Side-chain replacements in a minibinder against a winged helix DNA-binding protein

The starting design is a 90-residue helical minibinder that lays its first helix across a largely hydrophobic patch of the target, supported by its second and fourth helices. The target is a winged helix DNA-binding protein from Novosphingobium, possibly a single domain of it.

Target sequence: MGISGLFGEPAWDILLDVYIAQKSRREIQVSSVCIEAGVPSTTILRWLARLEQEGLIYRASDNVDGRRRYVRLTEAGNALMDRVLDALNVCE

Starting design: SLSRKDLRELRRHQRFAFLLTLFGEIVERGEGGAEEAIEHLARAGRENPEMREAIRRVREEGMSPREAYELIRRTFQRWVREFLRRVRAQ

Predicted starting complex, target first:
Amino acid sequence: MGISGLFGEPAWDILLDVYIAQKSRREIQVSSVCIEAGVPSTTILRWLARLEQEGLIYRASDNVDGRRRYVRLTEAGNALMDRVLDALNVCE
Amino acid sequence: SLSRKDLRELRRHQRFAFLLTLFGEIVERGEGGAEEAIEHLARAGRENPEMREAIRRVREEGMSPREAYELIRRTFQRWVREFLRRVRAQ
């Protein structure tokens, strides 16, 4: 149920895409995540809901165009991604 | 500047690091799910002989989740260091 539910491949792909977009100061739309994942959109939406339930992402509407939904990392999501990428910077 | 092959290997390392981080959190919280985590790590690291051996030991020696995590983490650190050294030399 909790963290163990995040071991599927889409979770990582989603988190990485959102993290990269934020570091590049780009907004990433829900529709863009669904298209780029290479799996059915219903599956991606289910994973987005799960990541949101776990407190790692949130979805927000565009103030200018409320039909657009963006995906962003929460503080916890950013901290998780930082820890993951820090694991790749092993001590010399 | 990374080749397509090196990019695929980087992505593999990144996903492994993600799975390992989640496993570490399971261990720290005392949660269930260690066997599932180890199964995913085994699949993600199957092309690395040292990791295959580490996973074999985890399964055959009856390691606790914490012991398994530490062995896999140390093995991964060596795996990543080798990759980064090779990429930096290009």

In helix 1 of the binder, Phe18 sits among target Ala11, Trp12, Leu15 and Val84, while Leu22 meets target Ile3, Leu6 and Phe7. Helix 2 also touches target Phe7, and helix 4 reaches target Leu88 and Val90.

All structures and binding outcomes here are computed predictions rather than measurements. Each round tests a replacement against the reference, the best design up to that point. Residues belong to the binder unless marked as the target's.

Round 1 tests Glu25Met in helix 1, where the glutamate touches target Ile3 and forms a salt bridge with target Arg83. The replacement is predicted to strengthen binding and enters the reference. Methionine keeps the Ile3 contact, while Glu28 takes over the salt bridge and Thr21 also meets that arginine. An uncharged residue probably suits the spot beside the hydrophobic isoleucine better.

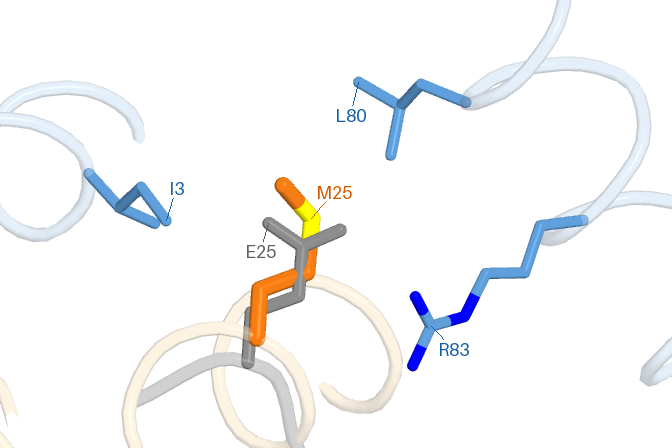
Glu25Met beside target Ile3, Leu80 and Arg83, with the old side chain in gray, the new one in orange and target residues in blue. Only one of the repeated predictions is pictured each time, with dashes for its possible hydrogen bonds; only those that persist from model to model count as bonds in the text.

Round 2 introduces Arg88Asn in helix 4, at an arginine paired with target Glu92. Predicted binding is essentially unchanged, and the reference stands. Asparagine makes no lasting contact, suggesting that this peripheral salt bridge contributes little.

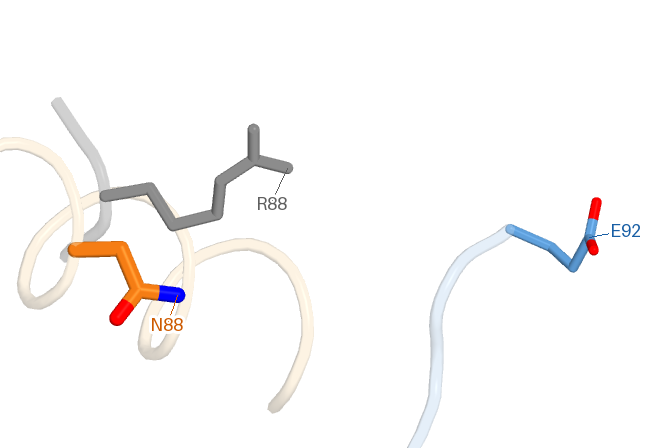
Arg88Asn near target Glu92.

In round 3, Val80His alters a helix 4 valine that now rests against target Val90. This is predicted to stabilize the complex and is carried forward. Histidine lies against target Leu88 instead, and its larger ring may cover that residue more fully.

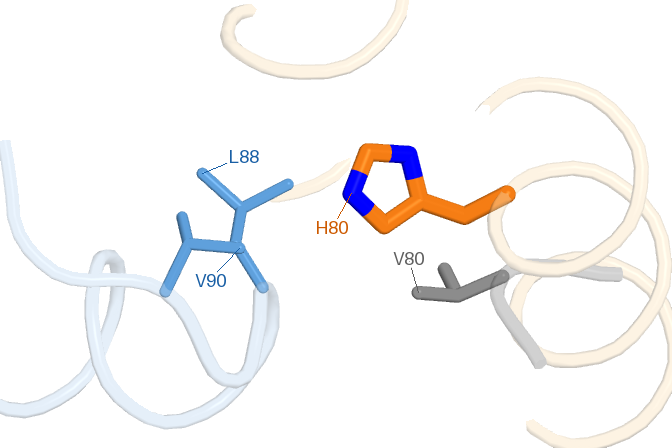
Val80His with target Leu88 and Val90.

Round 4 tests Phe18Leu, at the helix 1 ring surrounded by target Ala11, Trp12, Leu15 and Val84. Binding is predicted to weaken greatly, so phenylalanine stays. Leucine touches target Trp12, Leu80 and Val84 but misses Ala11 and Leu15, and neighboring Gln14 and Leu22 also lose contacts. The smaller side chain apparently underfills the pocket, and new salt bridges from Arg11 do not compensate.

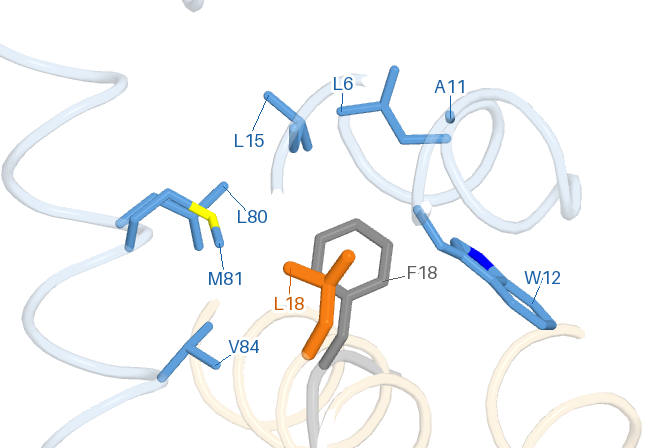
Phe18Leu among target residues including Ala11, Trp12, Leu15 and Val84.

Round 5 shortens the helix 1 partner of target Arg83 with Glu28Asp. The predicted effect is negligible, and the replacement is not kept. Aspartate does not maintain the salt bridge, which therefore seems dispensable.

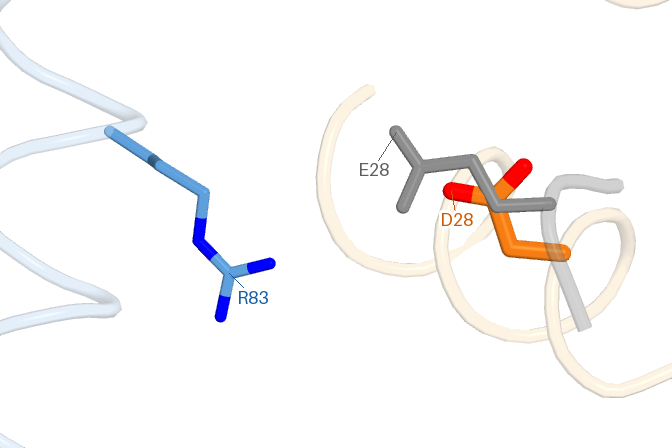
Glu28Asp near target Arg83.

Round 6 makes Ile26His in helix 1, where isoleucine contacts target Ile3 and Phe7. The complex is predicted to be destabilized, leaving the reference as it is. Histidine reaches only Ile3, and Arg29 loses its own contact with that residue. A polar ring is probably a poor match for this nonpolar surface.

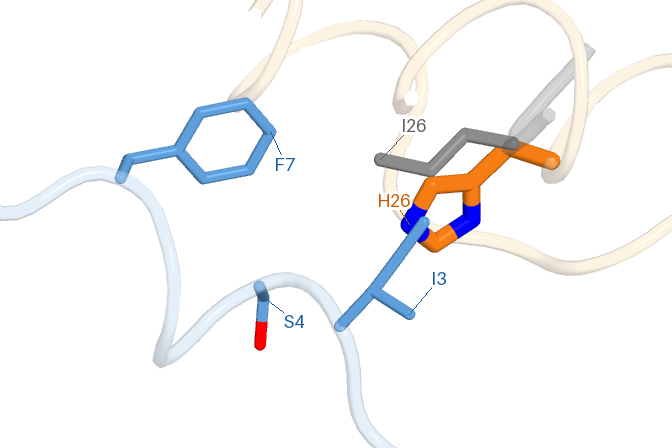
Ile26His with target Ile3, Ser4 and Phe7.

In round 7, Leu22Asn changes a helix 1 leucine nestled among target Ile3, Leu6, Phe7 and Leu80. It is predicted to weaken binding and is dropped. Asparagine retains only Phe7, and Arg29 again parts from target Ile3. The amide likely sacrifices hydrophobic packing without finding a hydrogen-bond partner.

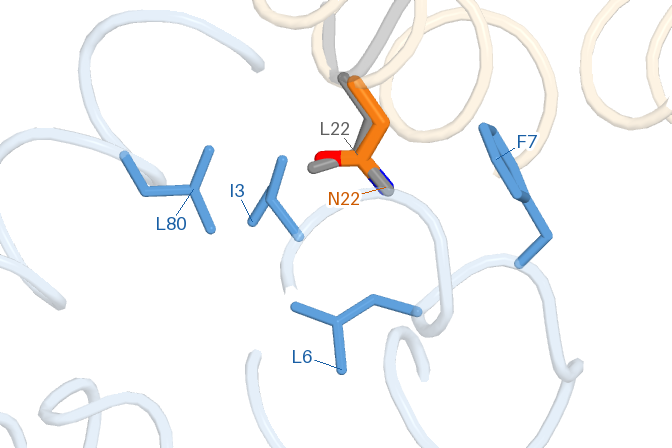
Leu22Asn among target Ile3, Leu6, Phe7 and Leu80.

Round 8 tests Glu31Ala, at a loop residue that only grazes target Ile3. Predicted stability stays about level, and the reference is retained. Alanine has no persistent contact, consistent with a position outside the main interface.

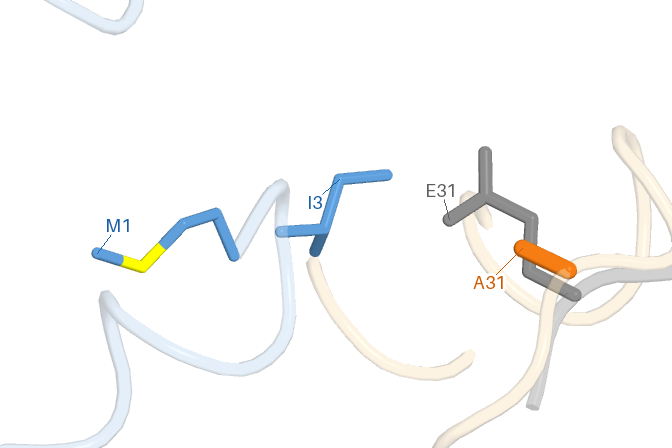
Glu31Ala near target Met1 and Ile3.

Round 9 applies Phe18Ile to the ring lying between target Ala11, Trp12, Leu15 and Val84. A large destabilization is predicted, and the replacement is discarded. Isoleucine touches target Trp12, Leu16 and Val84 but, like leucine, loses Ala11 and Leu15. Hydrophobicity alone seems insufficient in a pocket that suits the size and flat shape of phenylalanine.

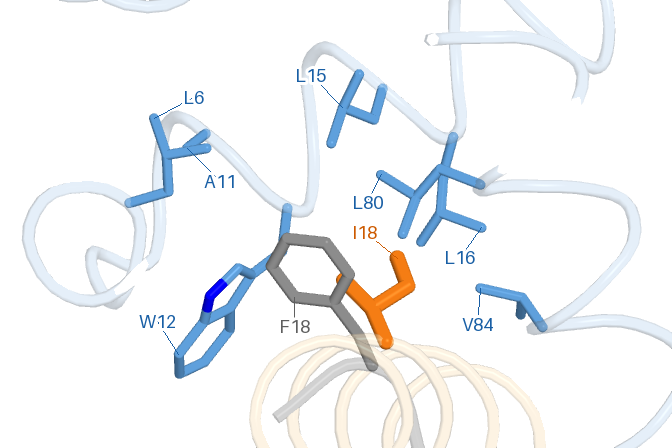
Phe18Ile among target residues including Ala11, Trp12, Leu15, Leu16 and Val84.

Round 10 introduces Ala17Leu in helix 1, where a methyl group faces target Leu88. This is predicted to weaken binding sharply and is not adopted. Leucine contacts both target Val84 and Leu88, but Phe18 loses Val84, and Thr21 loses target Arg83 and Val84. The added bulk probably wedges its neighbors away from the target helix.

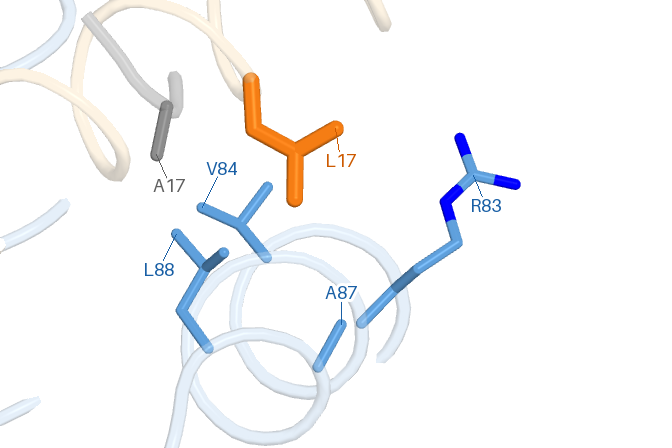
Ala17Leu facing target Arg83, Val84, Ala87 and Leu88.

In round 11, His40Val replaces a helix 2 histidine that touches target Phe7 and hydrogen-bonds to its backbone. Binding is predicted to remain much the same, so histidine is kept. Valine preserves the contact without the hydrogen bond, implying that the bond adds little.

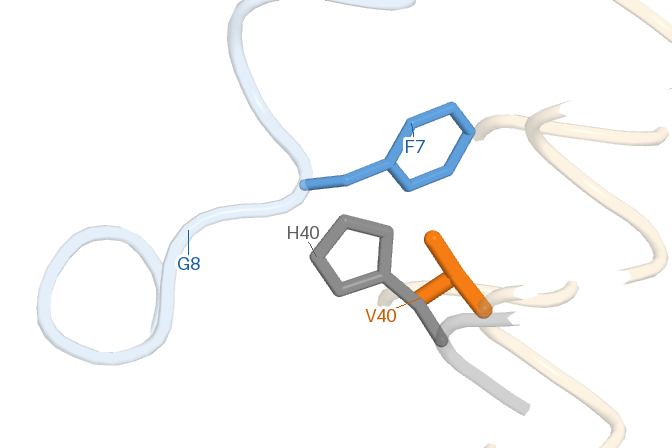
His40Val beside target Phe7 and Gly8.

Round 12 tests Arg15Tyr in helix 1, where arginine lies against target Glu9 and Trp12 and forms salt bridges with target Glu9 and Asp13. The replacement is predicted to strengthen binding greatly and joins the reference. Tyrosine contacts target Gly8, Glu9 and Trp12 and hydrogen-bonds to the backbone of Gly8 and Glu9. A rigid ring anchored to the backbone plausibly offers more than a flexible side chain making solvent-exposed charge pairs.

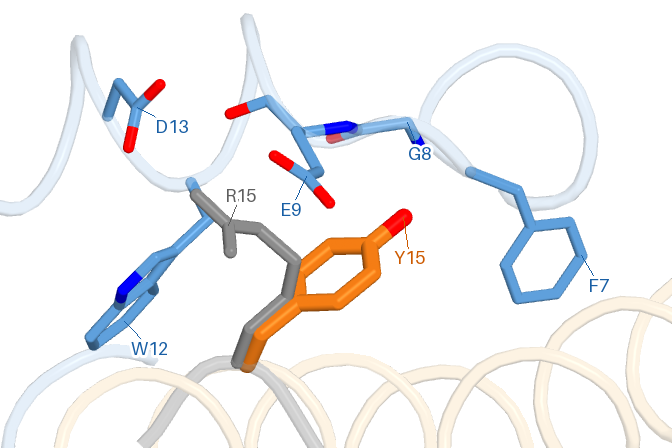
Arg15Tyr with target Phe7, Gly8, Glu9, Trp12 and Asp13.

Round 13 makes Thr21Phe, at a helix 1 threonine touching target Arg83 and Val84. No appreciable change in binding is predicted, and the reference holds. The ring additionally reaches target Leu80, while the Glu28 salt bridge and a contact between Glu36 and target Phe7 disappear. These gains and losses may cancel, or each may be minor.

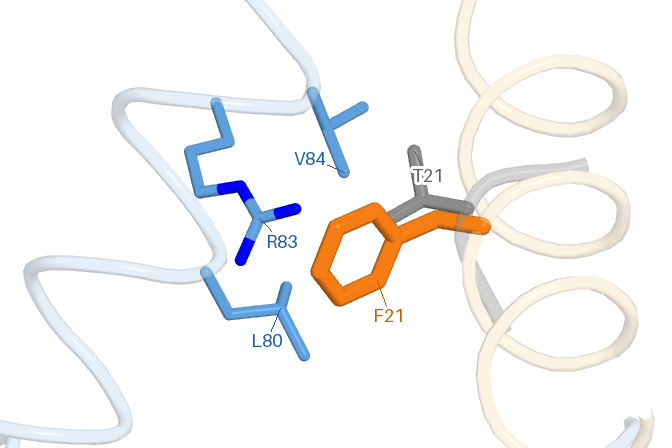
Thr21Phe against target Leu80, Arg83 and Val84.

In round 14, Arg81Val exchanges a helix 4 arginine that hydrogen-bonds to the backbone of target Cys91. The complex is predicted to be about equally stable, so arginine remains. Valine touches target Val90 instead, and the target's tail appears to accept either interaction.

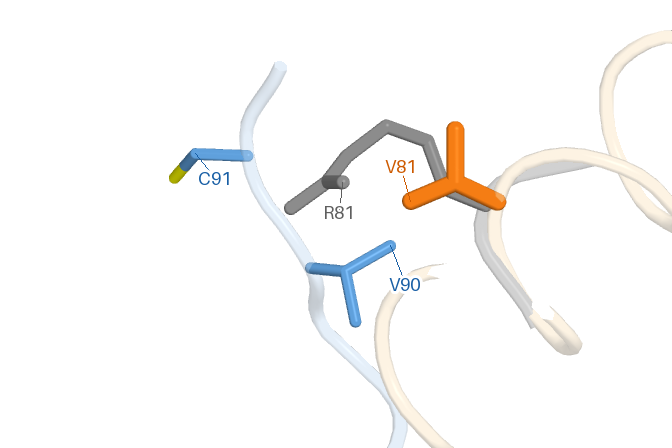
Arg81Val beside target Val90 and Cys91.

Round 15 tests Met25Ala, at the methionine now contacting target Ile3 and Leu80. Predicted binding hardly moves, and methionine is retained. Alanine only brushes Ile3, and both Thr21 and Glu28 lose target Arg83. The predicted gain in round 1 may thus owe more to removing glutamate than to methionine's packing, although the reference has since changed.

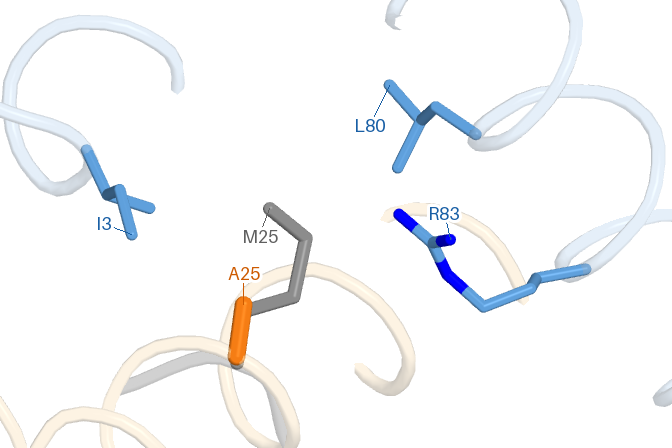
Met25Ala with target Ile3, Leu80 and Arg83.

Round 16 introduces Arg11Met in helix 1, where arginine pairs with target Asp13. It is predicted neither to strengthen nor to weaken binding noticeably, and is set aside. Methionine finds no stable partner, so this salt bridge too appears optional.

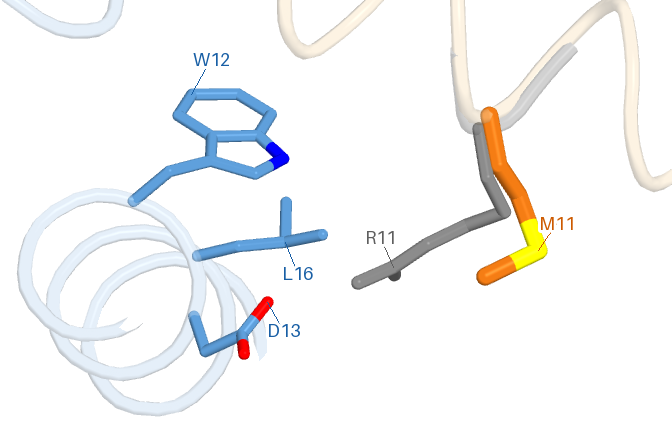
Arg11Met near target Trp12, Asp13 and Leu16.

In round 17, Ala17Pro changes the alanine facing target Leu88. The replacement is predicted to destabilize the complex, and alanine stays. Proline keeps the Leu88 contact and Arg11 gains a salt bridge to target Asp17, so the contacts do not explain the result. Proline lacks a backbone amide hydrogen and may distort helix 1.

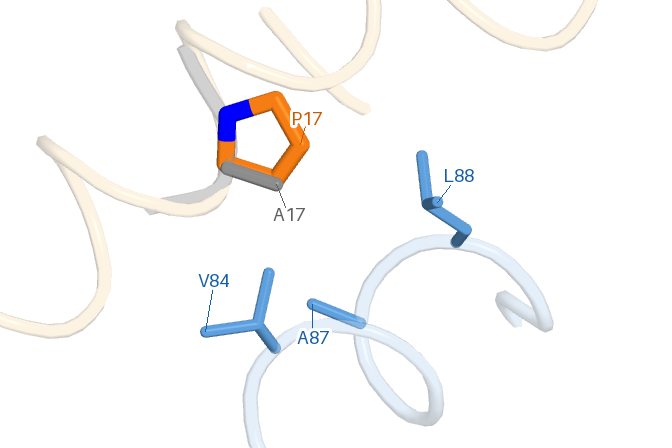
Ala17Pro facing target Val84, Ala87 and Leu88.

Round 18 tests Glu36Leu, at a helix 2 glutamate bordering target Phe7. Predicted binding is comparable, and the reference is unchanged. Leucine touches target Ser4 as well as Phe7, but this rim position is probably too exposed to reward the extra nonpolar contact.

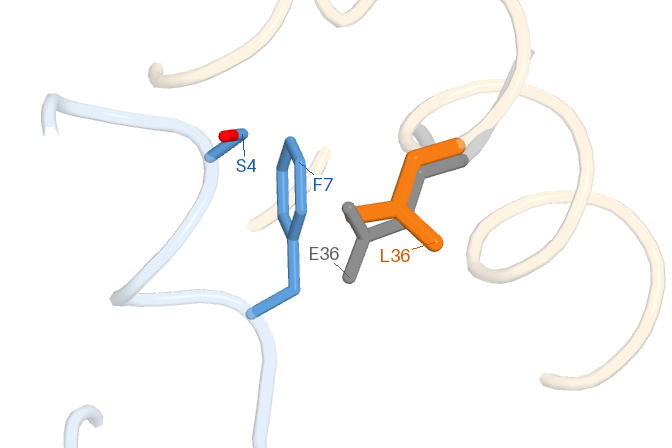
Glu36Leu beside target Ser4 and Phe7.

The best design overall is Arg15Tyr + Glu25Met + Val80His. It is predicted to bind much more strongly than the starting design, with a confidently modelled interface in which His80 also hydrogen-bonds to the backbone of target Leu88.

Final design: SLSRKDLRELRRHQYFAFLLTLFGMIVERGEGGAEEAIEHLARAGRENPEMREAIRRVREEGMSPREAYELIRRTFQRWHREFLRRVRAQ

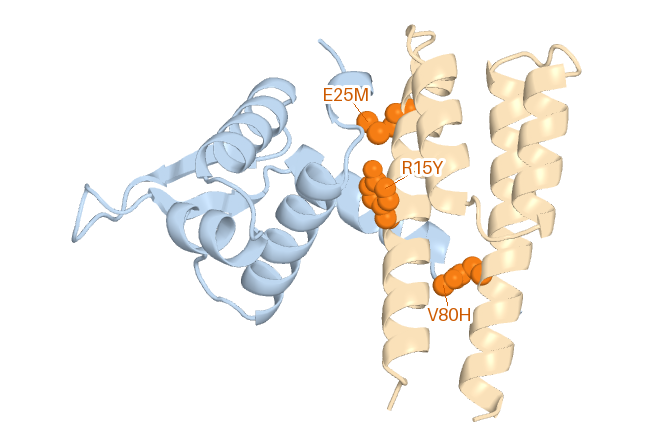
The final complex, with the target in pale blue, the binder in pale orange and side chains that differ from the start as orange spheres.

Against this target, the predictions favor a closely fitted, mostly nonpolar face on helix 1. They favor phenylalanine at binder position 18, in the pocket between target Trp12 and Val84, and tyrosine at 15, combining ring packing with hydrogen bonds to the target backbone. Positions 22 and 26 prefer hydrophobic side chains against target Ile3 and Phe7, and position 17 prefers a small, helix-compatible alanine against target Leu88. An uncharged residue at 25 and histidine at 80 are also favored.

The predictions argue against smaller aliphatic residues at 18, polar residues at 22 or 26, and bulk or proline at 17. Peripheral salt bridges and added nonpolar contacts at the rim make little predicted difference, leaving the fit of the central side chains as the priority.